A tryptophan in a loop stood out at the otherwise largely helical site on the target, a DUF234 domain-containing protein from Streptosporangiales. Around it, nonpolar side chains mingled with acidic and basic ones.

Target sequence: MGFVNPFLAFYLGPLSRYRADIELGAGPDVVQALYEAMSEHLGQVYEEAFRDHLRRRAAARELGPRVVAVGPWWKDDGQDEIDAVVLAEPARTRVPVLVGEAEWSRTVDAERLRARLSRKAAKLTGDVDALTYAVCAREEVTHVREGVLPITAADVFRP

Starting design, a 91-residue minibinder: GEEEEEEKRKIFEEAAKIAEEFFESLLELLIKRKINEEKADSVLPNNKDSFLDLALSSGESSEVKREFLEEFLELGEKQLEKIKKVAEKLS

Backbone model:
């Protein structure tokens, strides 16, 4: 079981805290915490859908030859995360070829996300200019430039 | 004051009901998608199994998984908007 259980996290966290907070008189902060937990949960679900979409593109050979993995990435200290890293194996060494980020927001600015992804990816590879940058929004990706692969929910959920 | 605390309690009860409705709607979605009902029900209240993990591990087609995730997000967004409106009553 490699995934955090999104249903269990939603059910046990905010609802359990809500009951205890009422009994302790700390109730006002619970509603905001519930909103934030639900929002974070939906973001995590969308990230999994985004990675699954990239796996489908990889299987269709749309992300280049010899793709061998699609998954999330973290630094050892846990401070930097990348929603999706695509690895290819052209010659017995796995190399990153795409990094990506998904936001459950109607509109996402590709310049902003590319800049953030490029800074994180510098810790992953020395050749950040060779990467494709997948930027995923719910409805629209703006300011798309060379090297960006714009993705929307229409793409993610296309049969 | 006492009046302020009672109003806050009512607002929290409203938020809890919205969360419960989301949970119930999600179970209904799993049933609609013919994902294992028995394992889905087993996550309540002391089971750590995930019905999302059940869908992902069940051997269902990629299409079933994709459709479930899409409907999950649509349902969740509707409930998130309701919770946001409740949160605004506290500001």

The binder met the site mainly through its first and fourth helices, and each mutant was made from the current lead, the best design so far. All structures and changes in binding described here were predicted, not measured.

The first mutant had serine in place of Leu44, a binder loop residue with no steady target contact. It was predicted to bind about as tightly as the starting design, which remained the lead. Serine also stayed clear of the target, which probably explained the indifference.

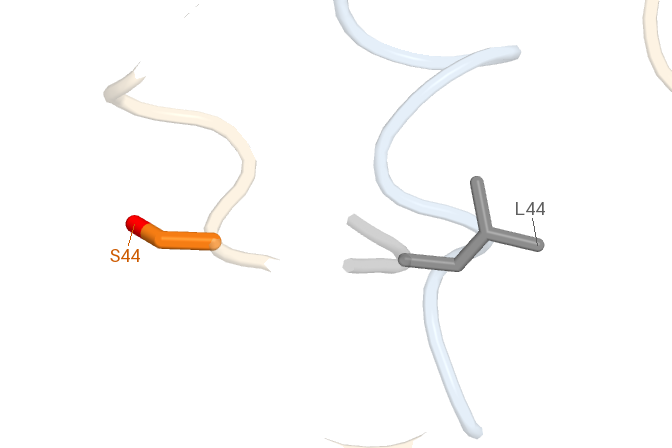
Serine in place of Leu44, with the old side chain gray and the new one orange; target residues, blue in the close-ups, are too distant to appear here. Only one of the repeated predictions is pictured each time, with dashes for its possible hydrogen bonds; some don't hold up in repeat predictions, and the text doesn't count them.

Next came histidine in place of Glu13, which lay in the first helix and had no lasting hold on the target. Predicted binding was essentially unchanged, and the change was not kept. The histidine packed against target Ile22, and a shift in pose brought binder Phe23 onto target Leu15, but these contacts brought no evident benefit.

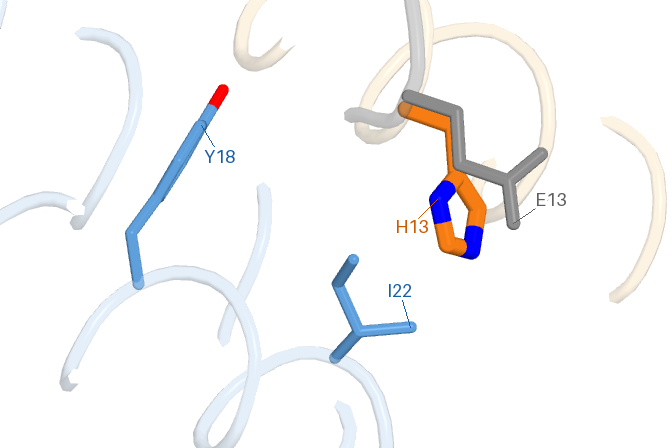
Histidine in place of Glu13, with target Tyr18 and Ile22.

Isoleucine was then tried in place of Leu80, which rested from the fourth helix on target Tyr35, Met38, Ser39 and Leu42. This mutant was predicted to bind more weakly, and it could not be placed on the target with confidence. Isoleucine is as large as leucine but branches nearer the backbone, so it may have suited the patch or the helix less well.

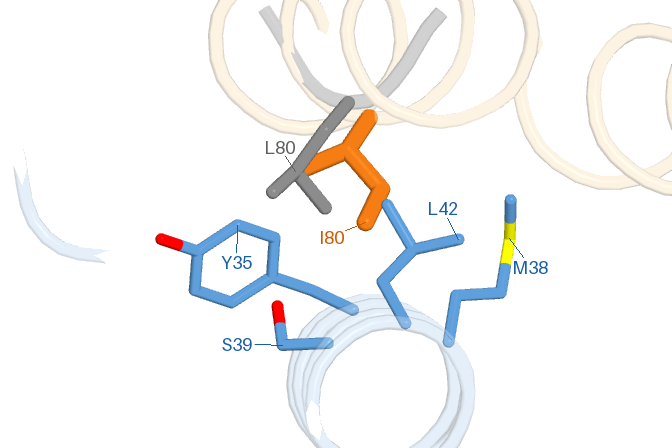
Isoleucine in place of Leu80, with target Tyr35, Met38, Ser39 and Leu42.

Another mutant combined glutamate in place of Phe12, lysine in place of Ser62 and valine in place of Leu73. In the first helix, Phe12 had covered target Ile22, Gly27, Pro28 and Val30. In the fourth, Ser62 had grazed Asp52 and Arg56, while Leu73 sat among Leu42, Val45, Tyr46, Trp104 and Phe157. The mutant was predicted to bind far more weakly, and no reliable pose emerged. Shortening the well-enclosed leucine was a plausible cause, though not one tested alone.

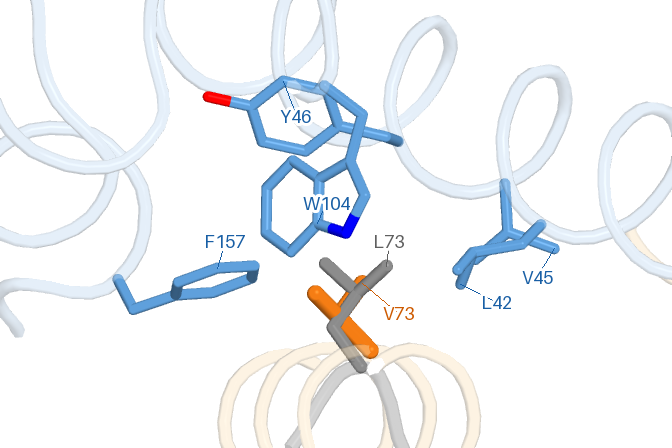
Valine in place of Leu73, with target Leu42, Val45, Tyr46, Trp104 and Phe157.

Glutamate in place of Phe12 was then examined by itself, removing the ring from the patch around target Pro28. Predicted binding stayed about level, and the lead stood. The glutamate only brushed target Tyr18, Gly27 and Pro28, but the pose shifted, giving binder Ala16 a backbone hydrogen bond to Tyr18 and costing binder Lys65 its salt bridge to Glu48. The ring thus seemed dispensable here, and its loss alone did not account for the preceding result.

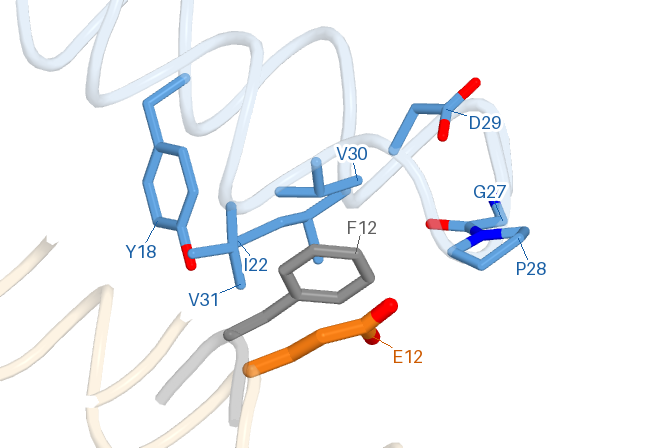
Glutamate in place of Phe12, with target Tyr18, Ile22 and Gly27 through Val31.

The fourth helix next received methionine in place of Leu69, threonine in place of Glu70 and valine in place of Leu90. The old residues had touched, respectively, target Ala49, Phe157, and the pair Pro28 and Val31. Much weaker binding was predicted, with no trustworthy pose to inspect. Threonine and valine both favor helices less than the residues they replaced, but no single change could be blamed.

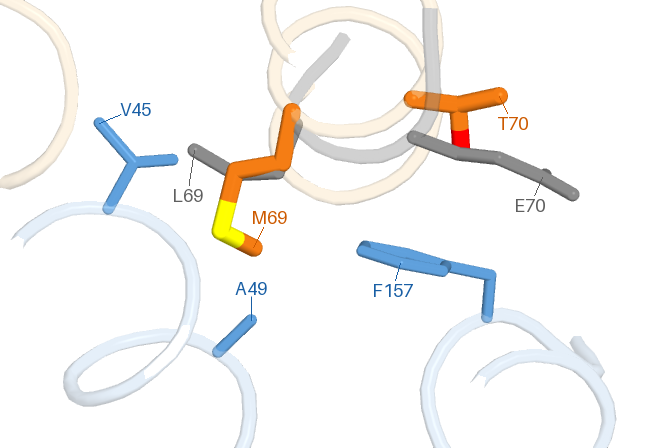
Methionine in place of Leu69 and threonine in place of Glu70, with target Val45, Ala49 and Phe157.

The following mutant carried tyrosine in place of Glu13, tyrosine in place of Phe68 and valine in place of Phe72. Neither Glu13 nor Phe68 had steadily touched the target, whereas Phe72, in the fourth helix, lay on His41, Leu42 and Val45. It was predicted to bind far more tightly and became the current lead.

Tyr13 packed against target Arg19 and Ile22 and hydrogen-bonded to Glu23, Tyr68 made no steady contact, and Val72 touched only Val45. In the shifted pose, binder Phe22 reached His41 and Leu42 and binder Phe23 reached Met38, while Lys65 lost its salt bridges. The smaller valine may have made room for the first helix, and Tyr13 may have secured it, but their contributions were not separated.

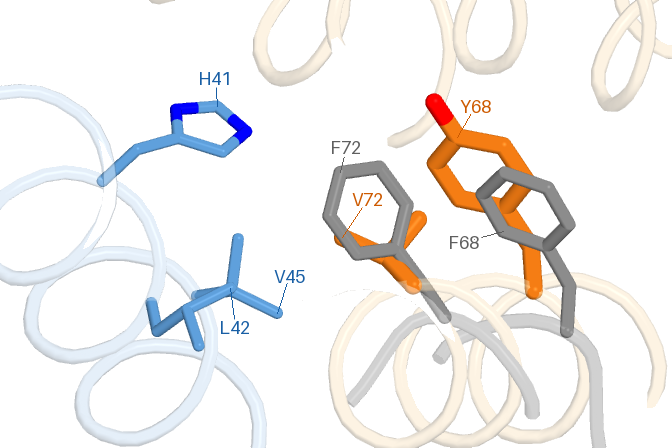
Valine in place of Phe72 and tyrosine in place of Phe68, with target His41, Leu42 and Val45.

Tyrosine was introduced in place of Leu52, a third-helix residue that leaned on target Gln44 and Val45. The mutant was predicted to bind more weakly than the new lead. The ring kept Val45 but exchanged Gln44 for His41, and binder Lys65 regained its salt bridge to Glu48. A bulky ring perhaps fitted less well where binder Phe22 already lay against His41.

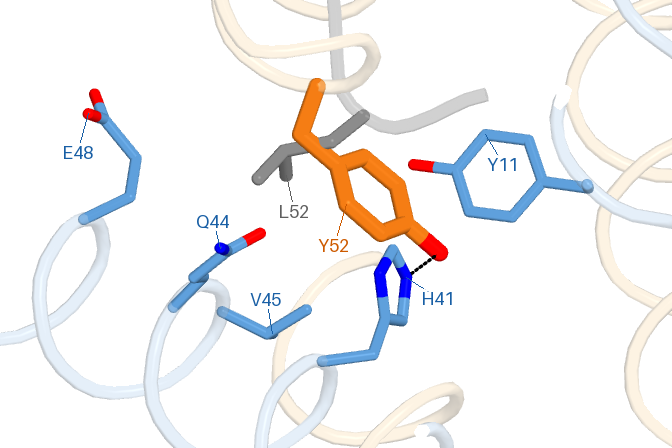
Tyrosine in place of Leu52, with target Tyr11, His41, Gln44, Val45 and Glu48.

Leucine in place of Phe22 altered the first-helix residue that now spanned target Met38, His41 and Leu42. Far weaker binding was predicted. The leucine scarcely reached Met38, and as the pose moved, binder Phe12 left Pro28 and Val31 and Tyr13 left Arg19. The broad aromatic ring had apparently seated the whole helix in a way that a smaller nonpolar group could not.

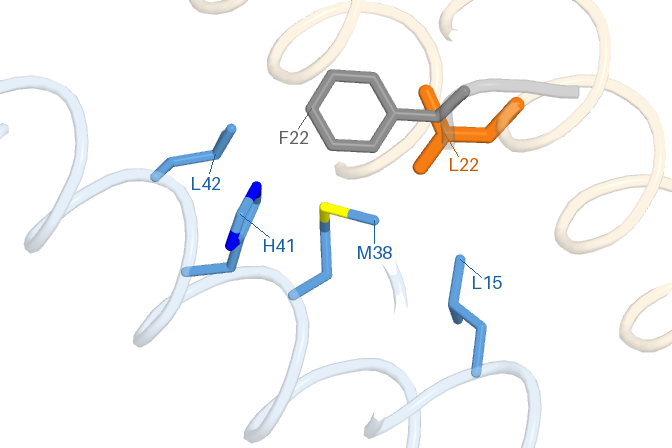
Leucine in place of Phe22, with target Leu15, Met38, His41 and Leu42.

Proline was put in place of Glu24, a first-helix residue without steady target contacts. This mutant was predicted to bind much more weakly, and its pose was uncertain. Proline lacks the backbone amide hydrogen that a helix needs, so it probably distorted the segment carrying Phe22 and Phe23.

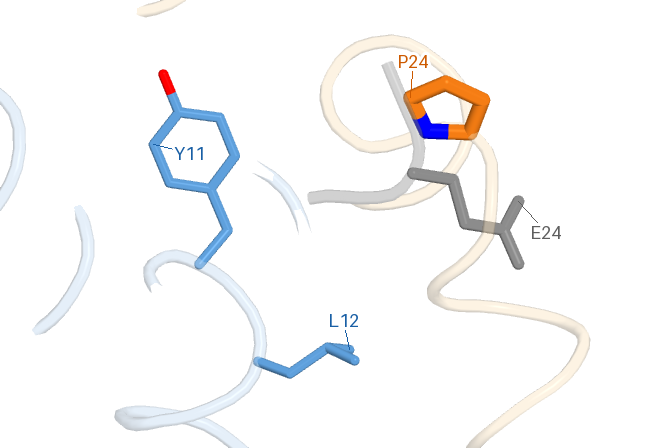
Proline in place of Glu24, with target Tyr11 and Leu12.

Glutamine in place of Phe12, histidine in place of Tyr13 and phenylalanine in place of Leu80 were tried together. In the lead, Phe12 touched target Ile22, Gly27, Pro28 and Val31; Tyr13 engaged Arg19, Ile22 and Glu23; and Leu80 lay on Tyr35 and Met38. The combination was predicted to bind far more weakly.

Gln12 lost Pro28 and Val31, and His13 lost Arg19 but kept the hydrogen bond to Glu23. Phe80 spread onto Ser39 and Leu42, while binder Glu77 lost its hydrogen bond to Trp104. Thinner packing along the first helix or crowding along the fourth could each have contributed.

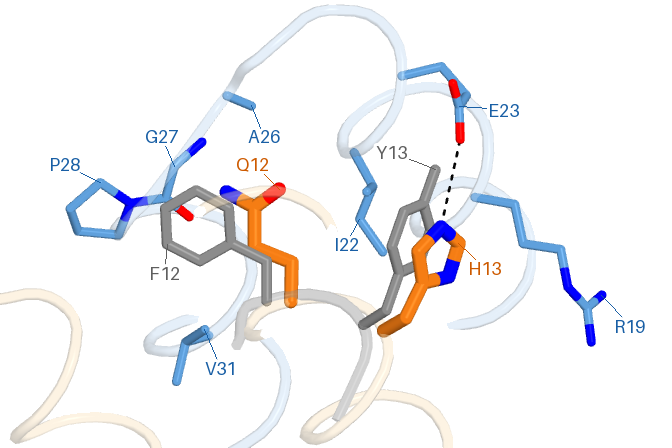
Glutamine in place of Phe12 and histidine in place of Tyr13, with target Arg19, Ile22, Glu23, Ala26, Gly27, Pro28 and Val31.

Methionine was then put in place of Ala87, which sat late in the fourth helix with no steady target contact. The mutant was predicted to bind more tightly and took over as the current lead. Met87 packed against target Val31, and no other contact was gained or lost. Its long, flexible, nonpolar side chain presumably bridged a gap that alanine had left open.

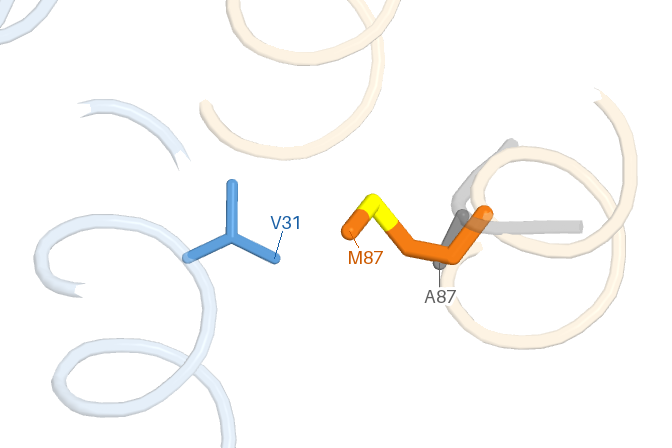
Methionine in place of Ala87, with target Val31.

A further mutant had glutamate in place of Lys34, lysine in place of Asn47 and phenylalanine in place of Ile83. Of the two loop residues, Lys34 made no steady contact and Asn47 just reached target Tyr11, while Ile83, in the fourth helix, packed on Tyr35 and Met38. Predicted binding was far weaker. Neither new loop residue held the target, Phe83 traded Met38 for Val31, and binder Glu77 lost its hydrogen bond to Trp104. The ring may have displaced the helix, although the altered loop charges could also have mattered.

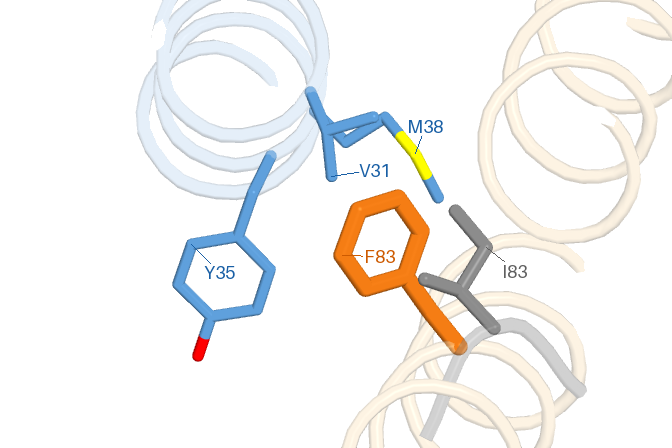
Phenylalanine in place of Ile83, with target Val31, Tyr35 and Met38.

Arginine in place of Leu56 put a charge where the third helix rested against target Glu48. The mutant was predicted to bind more weakly. The arginine formed a salt bridge with Glu48 but also approached the like charge of target Arg51. Binder Lys65 gained salt bridges to Glu48 and Asp52, while binder Ser62 and Arg66 lost their bonds to Asp52. Repulsion and the rearranged polar network seemed to outweigh the new pairings.

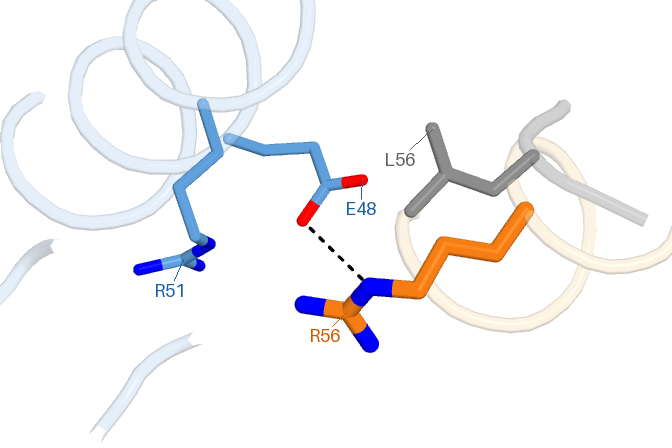
Arginine in place of Leu56, with target Glu48 and Arg51.

Valine in place of Ala16, lysine in place of Leu30 and valine in place of Leu54 came next. Ala16 had lightly touched target Ile22 and Leu34, while Leu30, also in the first helix, and Leu54, in the third, had no steady target contacts. Weaker binding was predicted. Val16 packed on Leu34, Lys30 skimmed Tyr11, and Val54 stayed away. The pose shifted, parting binder Phe23 from Ala37 and binder Leu52 from Gln44, but the contacts did not reveal which change was responsible.

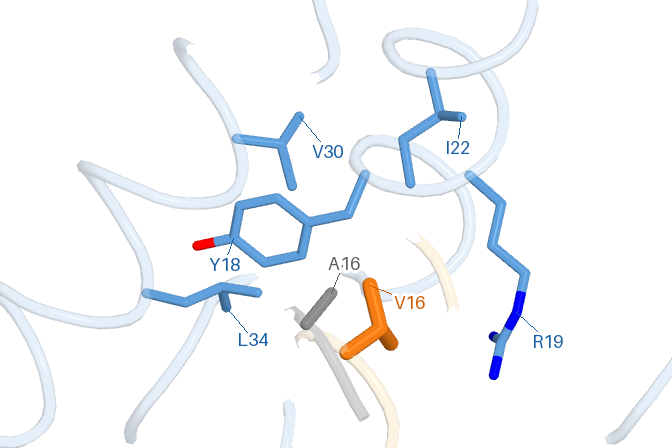
Valine in place of Ala16, with target Tyr18, Arg19, Ile22, Val30 and Leu34.

Tryptophan in place of Phe12 was combined with asparagine in place of Lys48 and leucine in place of Val72. Phe12 had covered the patch around target Pro28, Lys48 had reached Phe10 from the third helix, and Val72 had touched Val45. This mutant was predicted to bind much more weakly. Trp12 lost Pro28, Asn48 lost Phe10, and Leu72 found no partner beyond Val45. In the altered pose, binder Arg9 and Tyr13 lost their bonds to Glu23. Added bulk may have unseated the first helix, though no change was isolated.

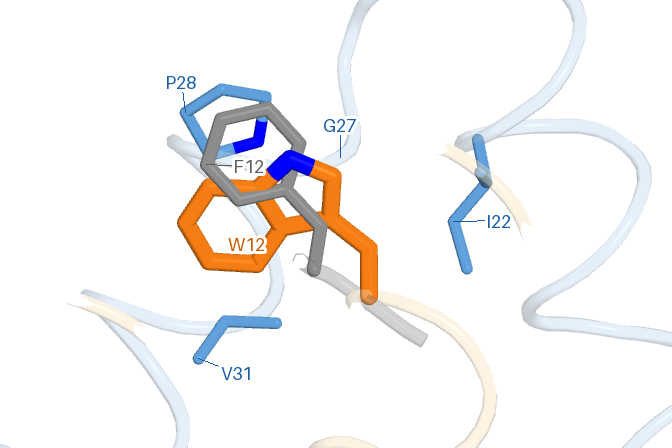
Tryptophan in place of Phe12, with target Ile22, Gly27, Pro28 and Val31.

The best design overall carried Tyr13, Tyr68, Val72 and Met87. It had a confidently modelled interface and was predicted to bind far more tightly than the starting design.

Final sequence: GEEEEEEKRKIFYEAAKIAEEFFESLLELLIKRKINEEKADSVLPNNKDSFLDLALSSGESSEVKREYLEEVLELGEKQLEKIKKVMEKLS

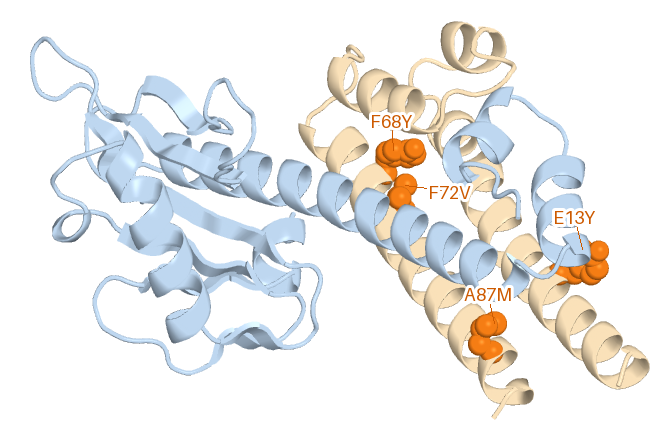
The final complex, with the target pale blue, the binder pale orange and the side chains that differ from the start as orange spheres.

The predictions favored nonpolar side chains of well-matched shape along the target's helices. The clearest cases, each tested singly, were binder Phe22 over target Met38, His41 and Leu42; Leu80 against Tyr35 and Met38; Leu52 beside Gln44 and Val45; Leu56 against Glu48; and Met87 reaching Val31. Tyrosine at binder position 13 and a small valine at 72 were favored as part of a group. Leu73, enclosed beside target Trp104, and Ile83 also carried the modelled interface, though neither was changed alone.

Polar contacts bordered this core in the best model: binder Arg9 and Tyr13 paired with target Glu23, Ser62 and Arg66 with Asp52, and Glu77 with Trp104 and Arg138. The predictions argued against shrinking the ring at binder position 22, placing a bulky ring at 52 or isoleucine at 80, bringing arginine near target Arg51, and putting proline within the first helix.